# Tuning a nanobody against a peptidase C39-like domain

The surface this nanobody covers is a patchwork of helix, strand and loop, with several acidic side chains set among hydrophobic ones and exposed backbone. It belongs to a peptidase C39-like domain-containing protein from Pseudomonadota. Nothing here is measured in a lab: the structures are predicted, and each outcome is a computed judgement of the interface.

Target sequence: MPNLTFQQFTGLSCGAACLLVAAKELGIAQMPDMTGSGVPNTGMWIGQPLELSNGCERAIYAVTANGVDTYSMPDGIARAGQMLGLDVSVSMSGCVVPKVLEWKYPNVRDQLDELGVEILSGTPALAENERMLVAVGIGGLGLHWVLYRSDGTYMDPAYARNYTCSLWGMGQLGVLRYIDTGIYVVVGTPTV

Starting nanobody: QVQLQESGGGLVQAGGSLRLSCAASGRGAKFNIMGWFRQAPGKEREFVAAIKMIAGNTKYVDSVKGRFTISRDNSKNTVYLEMNSLKPEDTAVYYCGARRARPNAGLSVDDFKYWGQGTQVTVSS

Backbone model:
């Protein structure tokens, strides 16, 4: 599968856009049929083809942001990843930014536990069949998600572009640098 | 802490049916993947069936496809294995296994960290 790109439909849907691209690259061909599962009323969750479209992205975003117009947190991304049939884990590296997240959003850890998602320490090393959503800081206060691949490339859904440079070389045309927060969501090809 | 409790094993004639149950309980007993393995005397533990607890996807070893059905009941944190058309070759201790979700983990014995005590299934000819 070539390295795909896709542009997020809002400034807050970056996590959903990354997850959509990851799912497509990892071979998920259809949006699952979640009829009767309690998923919000979205037509995409009845078995439609998984495409790099605003329709699929909106359906995923409704889950990743828990139906609220906000940034997606690791638990919402993990929930949507599992619903797409991907295998999911969350990793946290460093001590300051992940601990601030836990204090600000204490339900994230509880929700990950309820999803049966393992929370690991450190920066993951990716196998070929894995993708990683990386939470980055923008200007010290903004949050953004980018997609990282096992070949060392990034996809930034803010610009629908692939990058071969480090996070330091990414960002809004050199004005604001991306800072790795140490918060990662790793997704992989389904085992079941 | 985490406890996996199997039940439903026993002695049955060839062609018969059994239904195994495995209930997960305790702190941290929420798992994305649960399944069944079996071990015949003198053999290694082998994969039988697995289910994703959230998504519902299933996988079976070829020798049981069409005869065994794995299912789950998330309200009881329990998985079931309905075994039909049993053969003497199905005789084994059946173990419930569980693991948390993580990418690139397979369905081998080494990928599962939580195990039940096992329940004996004996199929007489």
């Amino acid at each position: 599968m070539p390295n795909l790109t896709f542009q997020q439909f809002t400034g807050l849907s970056c996590g959903a856009a990354c997850l959509l691209v990851a799912a497509k690259e990892l071979g998920i061909a259809q949006m699952p049929d979640m009829t009767g599962s309690g998923v919000p009323n979205t037509g995409m969750w009845i078995g439609q083809p998984l495409e790099l479209s605003n329709g699929c992205e909106r359906a995923i975003y409704a889950v990743t942001a828990n139906g609220v117009d906000t940034y997606s947190m690791p638990d919402g991304i993990a929930r949507a990843g599992q619903m797409l049939g991907l295998d999911v884990s969350v990793s946290m590296s460093g001590c300051v930014v992940p601990k601030v997240l836990e204090w600000k959003y204490p339900n994230v850890r509880d929700q990950l536990d309820e999803l049966g998602v393992e929370i690991l320490s450190g920066t993951p090393a990716l196998a070929e069949n894995e993708r990683m959503l990386v939470a980055v800081g923008i200007g010290g206060l903004g949050l953004h998600w980018v997609l990282y691949r096992s070949d060392g490339t990034y996809m930034d859904p803010a610009y629908a572009r692939n990058y071969t440079c480090s996070l330091w070389g990414m960002g809004q045309l050199g004005v604001l640098r991306y800072i790795d927060t140490g918060i990662y969501v790793v997704v992989g090809t389904p085992t079941v | 802490q985490v406890q996996l409790q199997e039940s439903g094993g026993g002695l049955v004639q060839a062609g018969g049916s059994l239904r195994l149950s495995c209930a997960a309980s305790g702190r941290g007993a929420k798992f994305n993947i649960m399944g069944w393995f079996r071990q015949a005397p003198g053999k290694e533990r082998e994969f039988v069936a697995a289910i994703k607890m959230i998504a519902g996807n299933t996988k079976y070893v070829d020798s049981v496809k069409g005869r065994f059905t794995i299912s789950r009941d998330n309200s009881k944190n329990t998985v079931y294995l309905e075994m039909n058309s049993l053969k003497p070759e199905d005789t084994a201790v059946y173990y419930c296994g569980a693991r948390r979700a993580r990418p690139n983990a397979g369905l081998s014995v080494d990928d599962f960290k939580y195990w039940g005590q096992g329940t004996q299934v004996t199929v007489s000819s």

Numbering runs sequentially along each chain, without an antibody numbering scheme. At the start, the binder's CDR1 loop rests against the target's Glu114, and CDR2 spans the target's Gln82, Gly85, Asp87 and Val192. CDR3 runs along the target's Gly116 to Glu118 and onto the neighbouring strands. Each trial modifies the incumbent, the best design so far, and is compared with it.

## Trial 1: G28K and K113A

The binder's Gly28, in CDR1, has no stable contact with the target, and its Lys113, in CDR3, only grazes the target's Glu118. With both replaced, the design scores above the start and becomes the incumbent.

Lys28 forms a salt bridge with the target's Asp113, while the binder's Ala113 makes no lasting contact. CDR3 also adjusts: Arg100 gains a salt bridge to the target's Glu118, and Ala101 loses its backbone hydrogen bond to that residue. Better charge pairing is a plausible explanation, but neither substitution is tested alone.

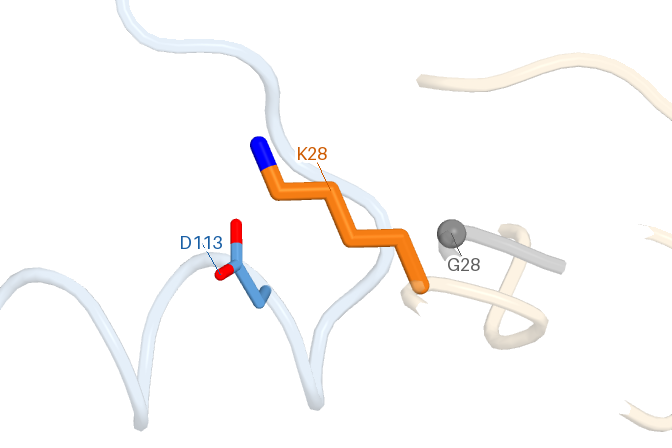
G28K beside the target's Asp113, with the old side chain in gray, the new one in orange and target residues in blue. Only one of the repeated predictions is pictured each time, with dashes for its possible hydrogen bonds; some don't hold up in repeat predictions, and the text doesn't count them.

## Trial 2: A105Y

Ala105, in CDR3, brushes the target's Thr191. A tyrosine here scores far below the incumbent. The variant cannot be placed on the target with confidence, so there are no contacts to interpret. The ring may be too bulky for this part of the loop.

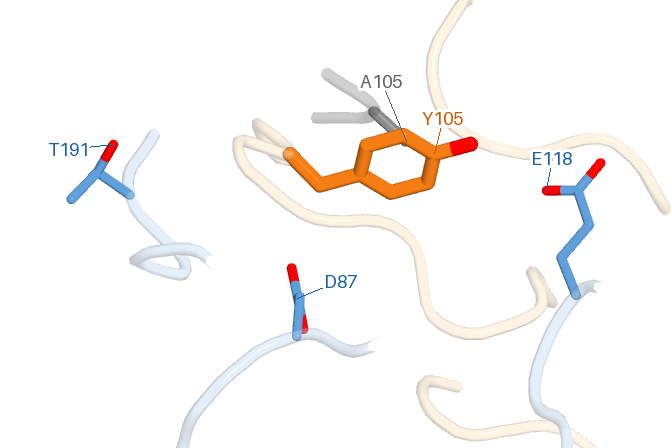
A105Y with the target's Asp87, Glu118 and Thr191.

## Trial 3: N104M

Next door, the incumbent's Asn104 lightly touches the target's Ala127 and Glu130. The methionine variant is predicted to bind far worse, again with no reliable pose. Asparagine's amide can hydrogen bond to polar neighbours or brace its own loop, and methionine probably cannot fill either role.

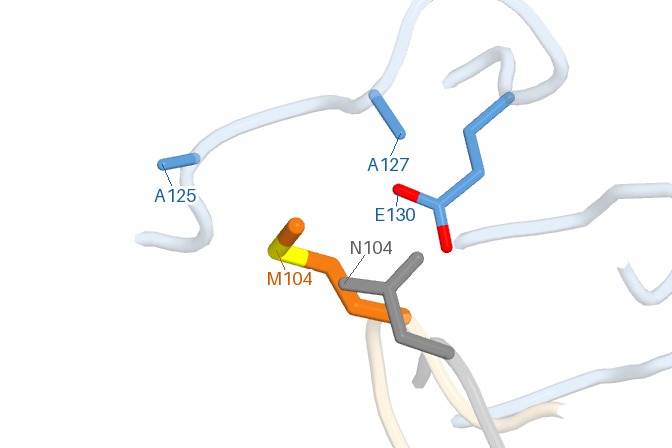
N104M with the target's Ala125, Ala127 and Glu130.

## Trial 4: A50L and N57L

Both CDR2 positions lie by the target's Val192, which Ala50 grazes and Asn57 packs against. The double leucine scores below the incumbent.

Leu50 finds no stable contact, Leu57 lies against the target's Gly85 instead, and the binder's Lys52 also lets go of Val192. Weaker packing around that valine may be the cost, though this trial cannot assign it to either leucine.

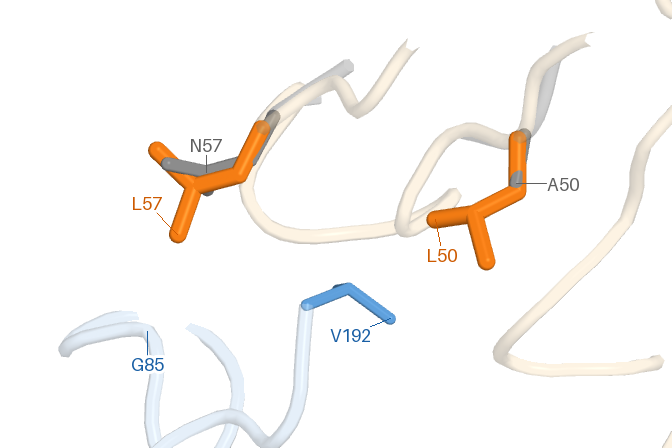
N57L and A50L with the target's Gly85 and Val192.

## Trial 5: A101D

Ala101, in CDR3, makes a backbone hydrogen bond with the target's Gly116 and rests on its Val117. With aspartate, the design is predicted to bind far better and takes over as incumbent.

Asp101 hydrogen bonds to the target's Gln82 and to the backbone of its Val88, packs against its Asp87 and Val88, and pairs backbone to backbone with both Gly116 and Glu118. The binder's Lys52 adds a bond to the backbone of the target's Leu86. A carboxylate so near Asp87 might be expected to repel, but the hydrogen bonds, tying CDR3 to two stretches of the target, appear to outweigh that.

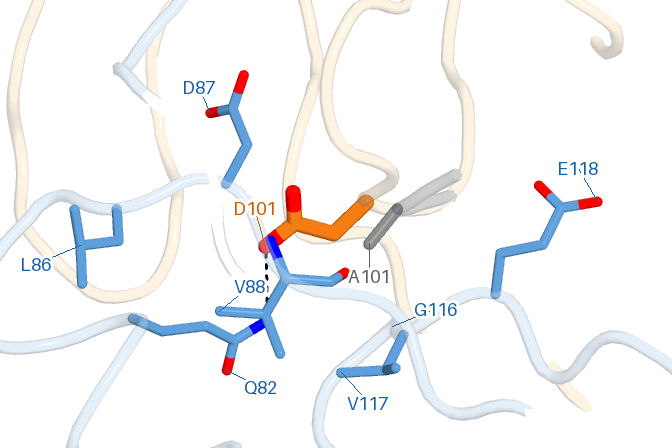
A101D among the target's Gln82, Asp87, Val88, Gly116 and Glu118.

## Trial 6: N57S and D101G

This trial shortens Asn57, which rests on the target's Val192, and removes the side chain of Asp101, which bonds to the target's Gln82 and Val88. The result scores far below the incumbent.

Ser57 holds no steady contact, and Gly101 keeps only the backbone bonds to the target's Gly116 and Glu118. Losing the aspartate's bonds is a likely cause, but the serine may contribute.

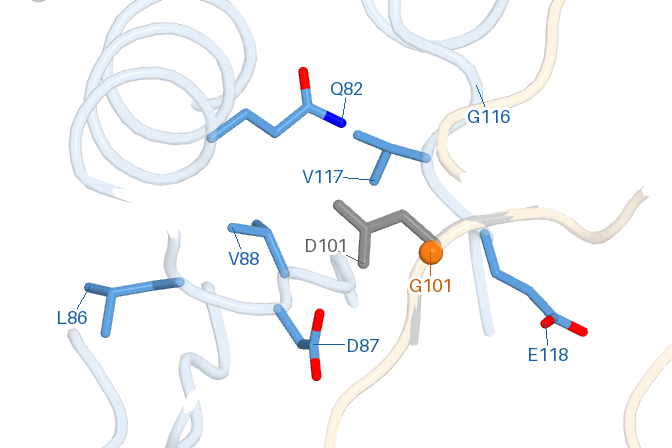
D101G with the target's Gln82, Asp87, Val88, Gly116 and Glu118.

## Trial 7: R99Y

Arg99, in CDR3, makes only glancing contact with the target's Thr191. Predicted binding is worse with tyrosine.

Tyr99 touches Thr191 just as lightly, while the binder's Lys59 loses the target's Val192 and its Arg100 loses the target's Val117. The effect seems indirect, perhaps through loop shape or the loss of positive charge near an acidic surface.

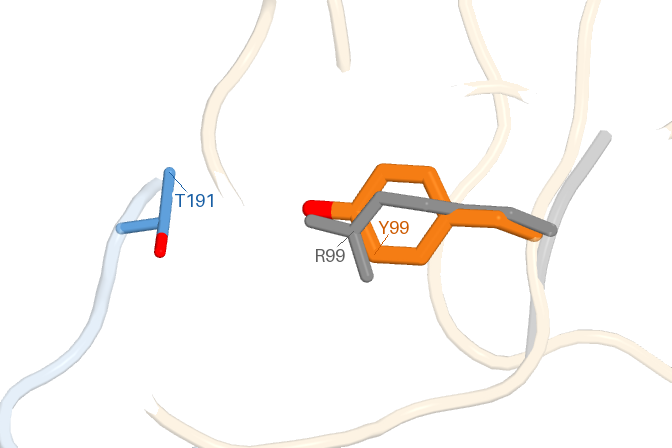
R99Y beside the target's Thr191.

## Trial 8: R100E

The binder's Arg100 lies along the target's Gly116, Val117 and Glu118. Reversing its charge puts the design far below the incumbent.

Glu100 retains contact only with Glu118, placing two negative charges together. Repulsion and lost packing probably both count. New bonds from the binder's Arg99 to the target's Thr191, and from its Arg102 to Glu118, do not compensate.

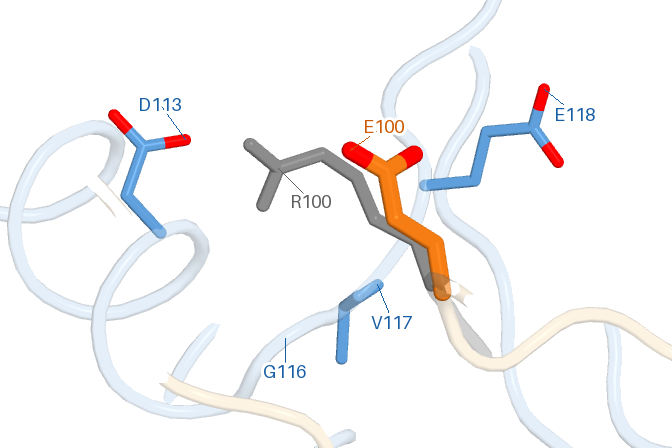
R100E with the target's Asp113, Gly116, Val117 and Glu118.

## Trial 9: D101S

Serine, also small and polar, replaces the Asp101 that links the target's Gln82, Val88, Gly116 and Glu118. This variant is predicted to bind far worse.

Ser101 keeps the hydrogen bonds to the backbone of Val88, Gly116 and Glu118. It lacks the bond to Gln82 and the packing on the target's Asp87 and Val88, which suggests that a short hydroxyl does only part of the carboxylate's job.

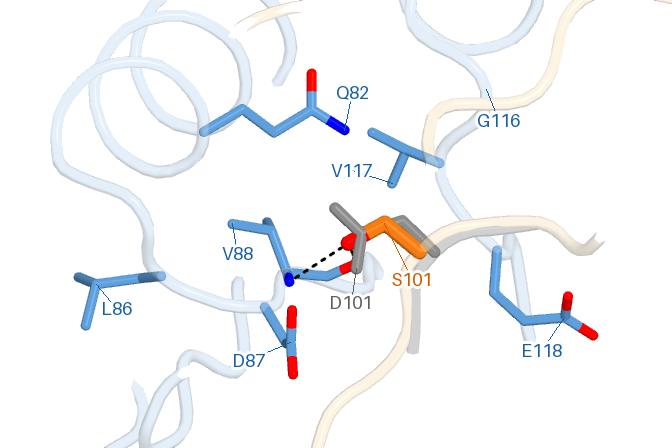
D101S among the target's Gln82, Asp87, Val88, Gly116 and Glu118.

## Trial 10: N32Y and K52E

The binder's Asn32, in CDR1, skims the target's Gln82, Leu115 and Gly116. Its Lys52, in CDR2, forms a salt bridge with the target's Asp87, bonds to the backbone of Gly85 and Leu86, and touches Val192. Changing both scores far below the incumbent.

No trustworthy pose emerges. Glutamate would face Asp87 with a like charge, and tyrosine could crowd the interface, but their effects cannot be separated.

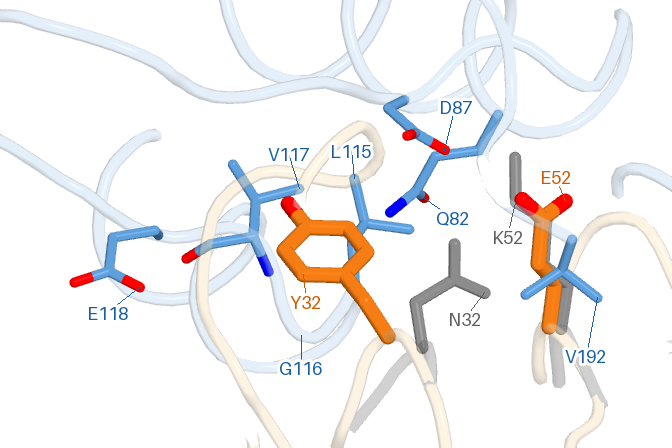
K52E and N32Y, laid onto the earlier design's pose, with target residues including Gln82, Asp87, Leu115 and Val192.

## Trial 11: N57F

Asn57, in CDR2, packs against the target's Val192. Phenylalanine scores above the incumbent and is carried forward.

The ring keeps Val192 and adds the target's Leu84 and Gly85, while the binder's Ile54 trades the target's Met83 for Leu115. A broad, flat side chain seems to suit this nonpolar patch, bridging residues that the leucine of trial 4 does not span. The binder's Lys52 loses its bond to the target's Leu86, so that bond looks dispensable.

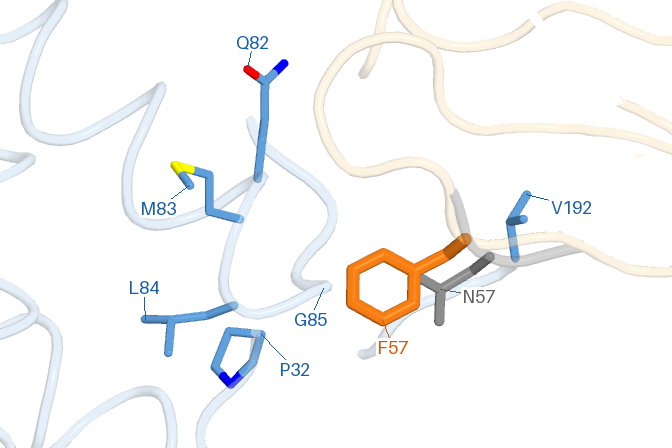
N57F with target residues including Leu84, Gly85 and Val192.

## Trial 12: P103R

Pro103, in CDR3, nestles against the target's strands, touching Asp87 to Ser89, Glu130 and Val186 to Gly188. With arginine, the nanobody is predicted to bind far worse.

Arg103 makes a salt bridge with the target's Glu130 and a hydrogen bond to the backbone of its Ala125, but keeps only Val186 of the old packing. The binder's Asn104 also loses a bond to the target's Asn129. Proline's compact fit and rigidity are apparently worth more than the new charge pair.

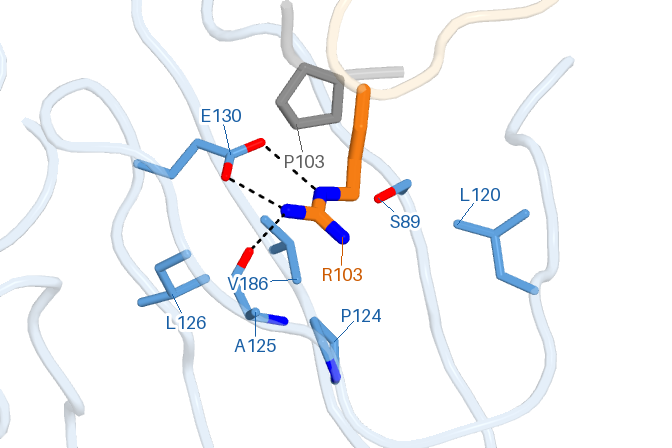
P103R with target residues including Ser89, Ala125, Glu130 and Val186.

## Trial 13: D101A

Asp101, bonded to the target's Gln82 and Val88, reverts to alanine, now with Phe57 present. The reversion scores far below the incumbent.

Ala101 only touches the target's Val88 and keeps one backbone bond, to Gly116. The binder's Lys52 and Phe57 both lose the target's Val192, hinting that the aspartate helps seat CDR2 as well as its own loop.

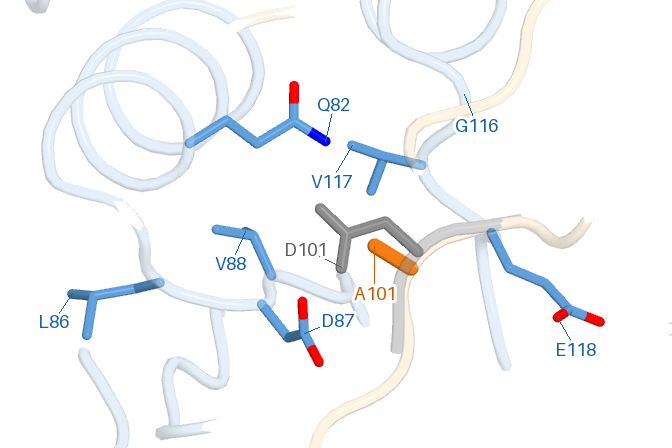
D101A among the target's Gln82, Asp87, Val88, Gly116 and Glu118.

## Trial 14: A105V

Valine replaces Ala105, which sits at the fringe of the interface by the target's Thr191. The variant scores about level with the incumbent, which stays.

Val105 is just as peripheral, and the binder's Arg102 picks up the target's Leu120 to no clear benefit. Given the tyrosine result, this position seems to tolerate modest growth but not a large ring.

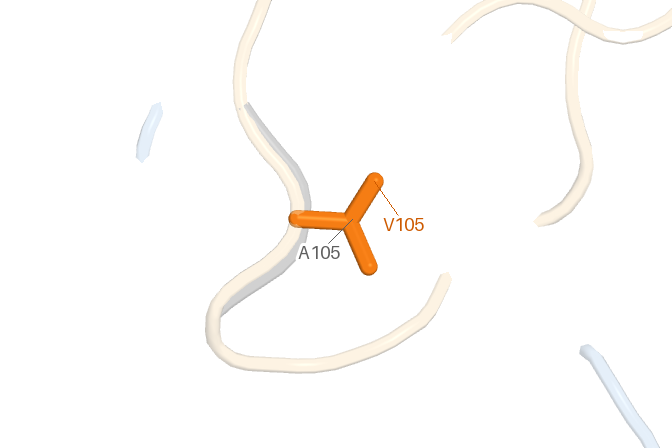
A105V, with no target residue close enough to be drawn.

## Trial 15: R102K

Arg102, in CDR3, leans on the target's Ser89 and Glu118. Lysine leaves predicted binding essentially unchanged, and the incumbent keeps its arginine.

Lys102 holds Glu118 but gives up Ser89. That contact probably matters little, and either long, positive side chain appears to serve.

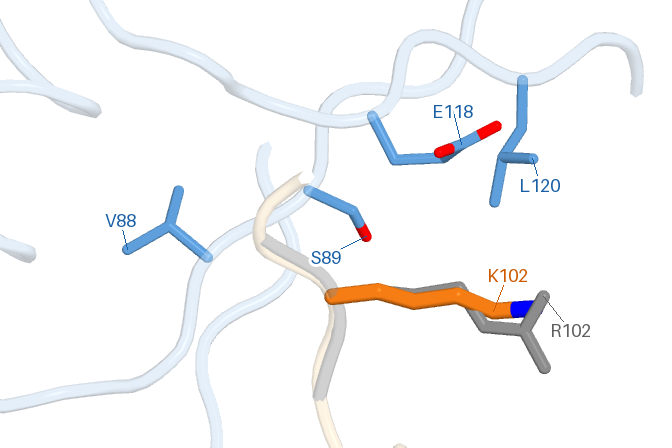
R102K with the target's Val88, Ser89, Glu118 and Leu120.

## Trial 16: D101P

Proline replaces Asp101, which uses both side chain and backbone to hydrogen bond with the target. The design falls far below the incumbent.

Pro101 touches the target's Val88 and Ser89 but makes none of the old bonds. The pose shifts, breaking salt bridges from the binder's Lys30 to the target's Glu114 and from its Lys52 to the target's Asp87. Proline lacks both a carboxylate and a backbone NH, which likely leaves the loop unanchored.

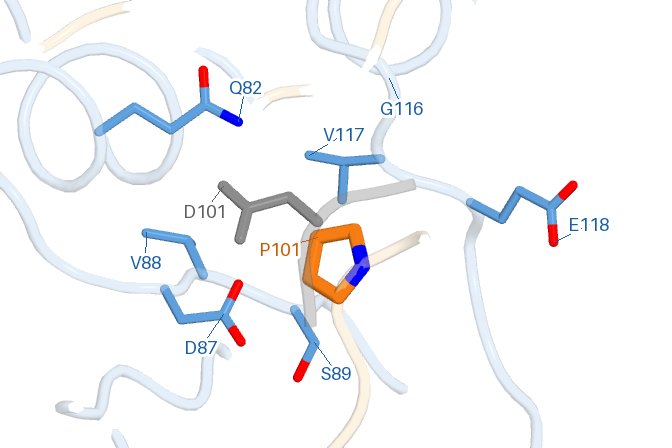
D101P with target residues including Gln82, Val88, Ser89, Gly116 and Glu118.

## Trial 17: A50Y

Ala50, in CDR2, is only just in contact with the target's Val192. The tyrosine variant is predicted to bind worse.

Tyr50 makes no stable contact, the binder's Lys52 and Phe57 both lose Val192, and Lys52 drops its bond to the target's Gly85. Lys52 also leaves Val192 in the variant carrying Leu50, so bulk here may displace useful neighbours.

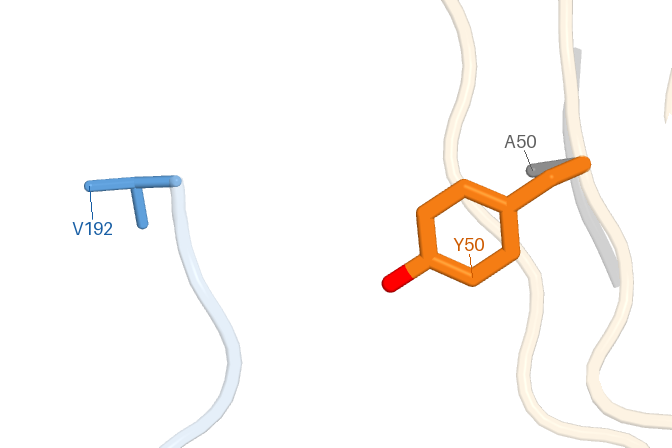
A50Y beside the target's Val192.

## The resulting design

The best design overall comes from trial 11 and carries G28K, N57F, A101D and K113A. It scores far above the start, and its predicted interface is confident.

Final nanobody: QVQLQESGGGLVQAGGSLRLSCAASGRKAKFNIMGWFRQAPGKEREFVAAIKMIAGFTKYVDSVKGRFTISRDNSKNTVYLEMNSLKPEDTAVYYCGARRDRPNAGLSVDDFAYWGQGTQVTVSS

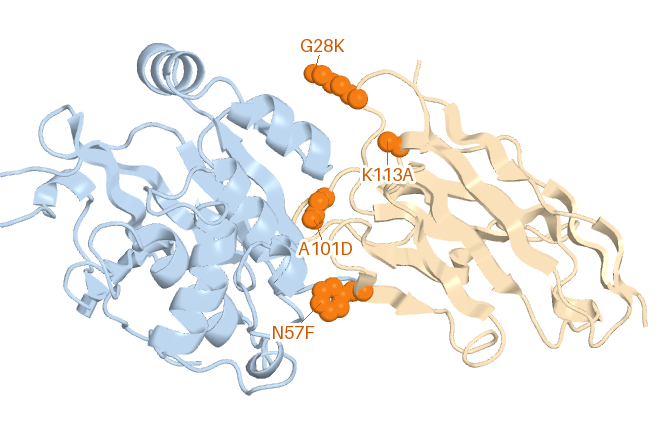
The final complex, with the target in pale blue, the binder in pale orange and side chains that differ from the start as orange spheres.

## What this target wants from a binder

The predictions favor an interface anchored by CDR3. Binder position 101 wants aspartate, which bonds to the target's Gln82 and Val88 while its backbone pairs with Gly116 and Glu118. Alanine, serine and proline all score far below it, as does glycine when paired with N57S. Around it, the preferred residues are arginines at 99 and 100, arginine or lysine at 102, a compact proline at 103 and a polar asparagine at 104.

In CDR2, the predictions favor an aromatic ring at 57, covering the target's Leu84, Gly85 and Val192. The binder's lysines at 28, 30 and 52 pair with the target's Asp113, Glu114 and Asp87 respectively, although no trial isolates their contributions.

The changes to avoid are bulk at binder positions 50 and 105, trading Pro103's close fit for a salt bridge, and negative charge facing the target's acidic residues, unless it comes with hydrogen bonds like those of Asp101.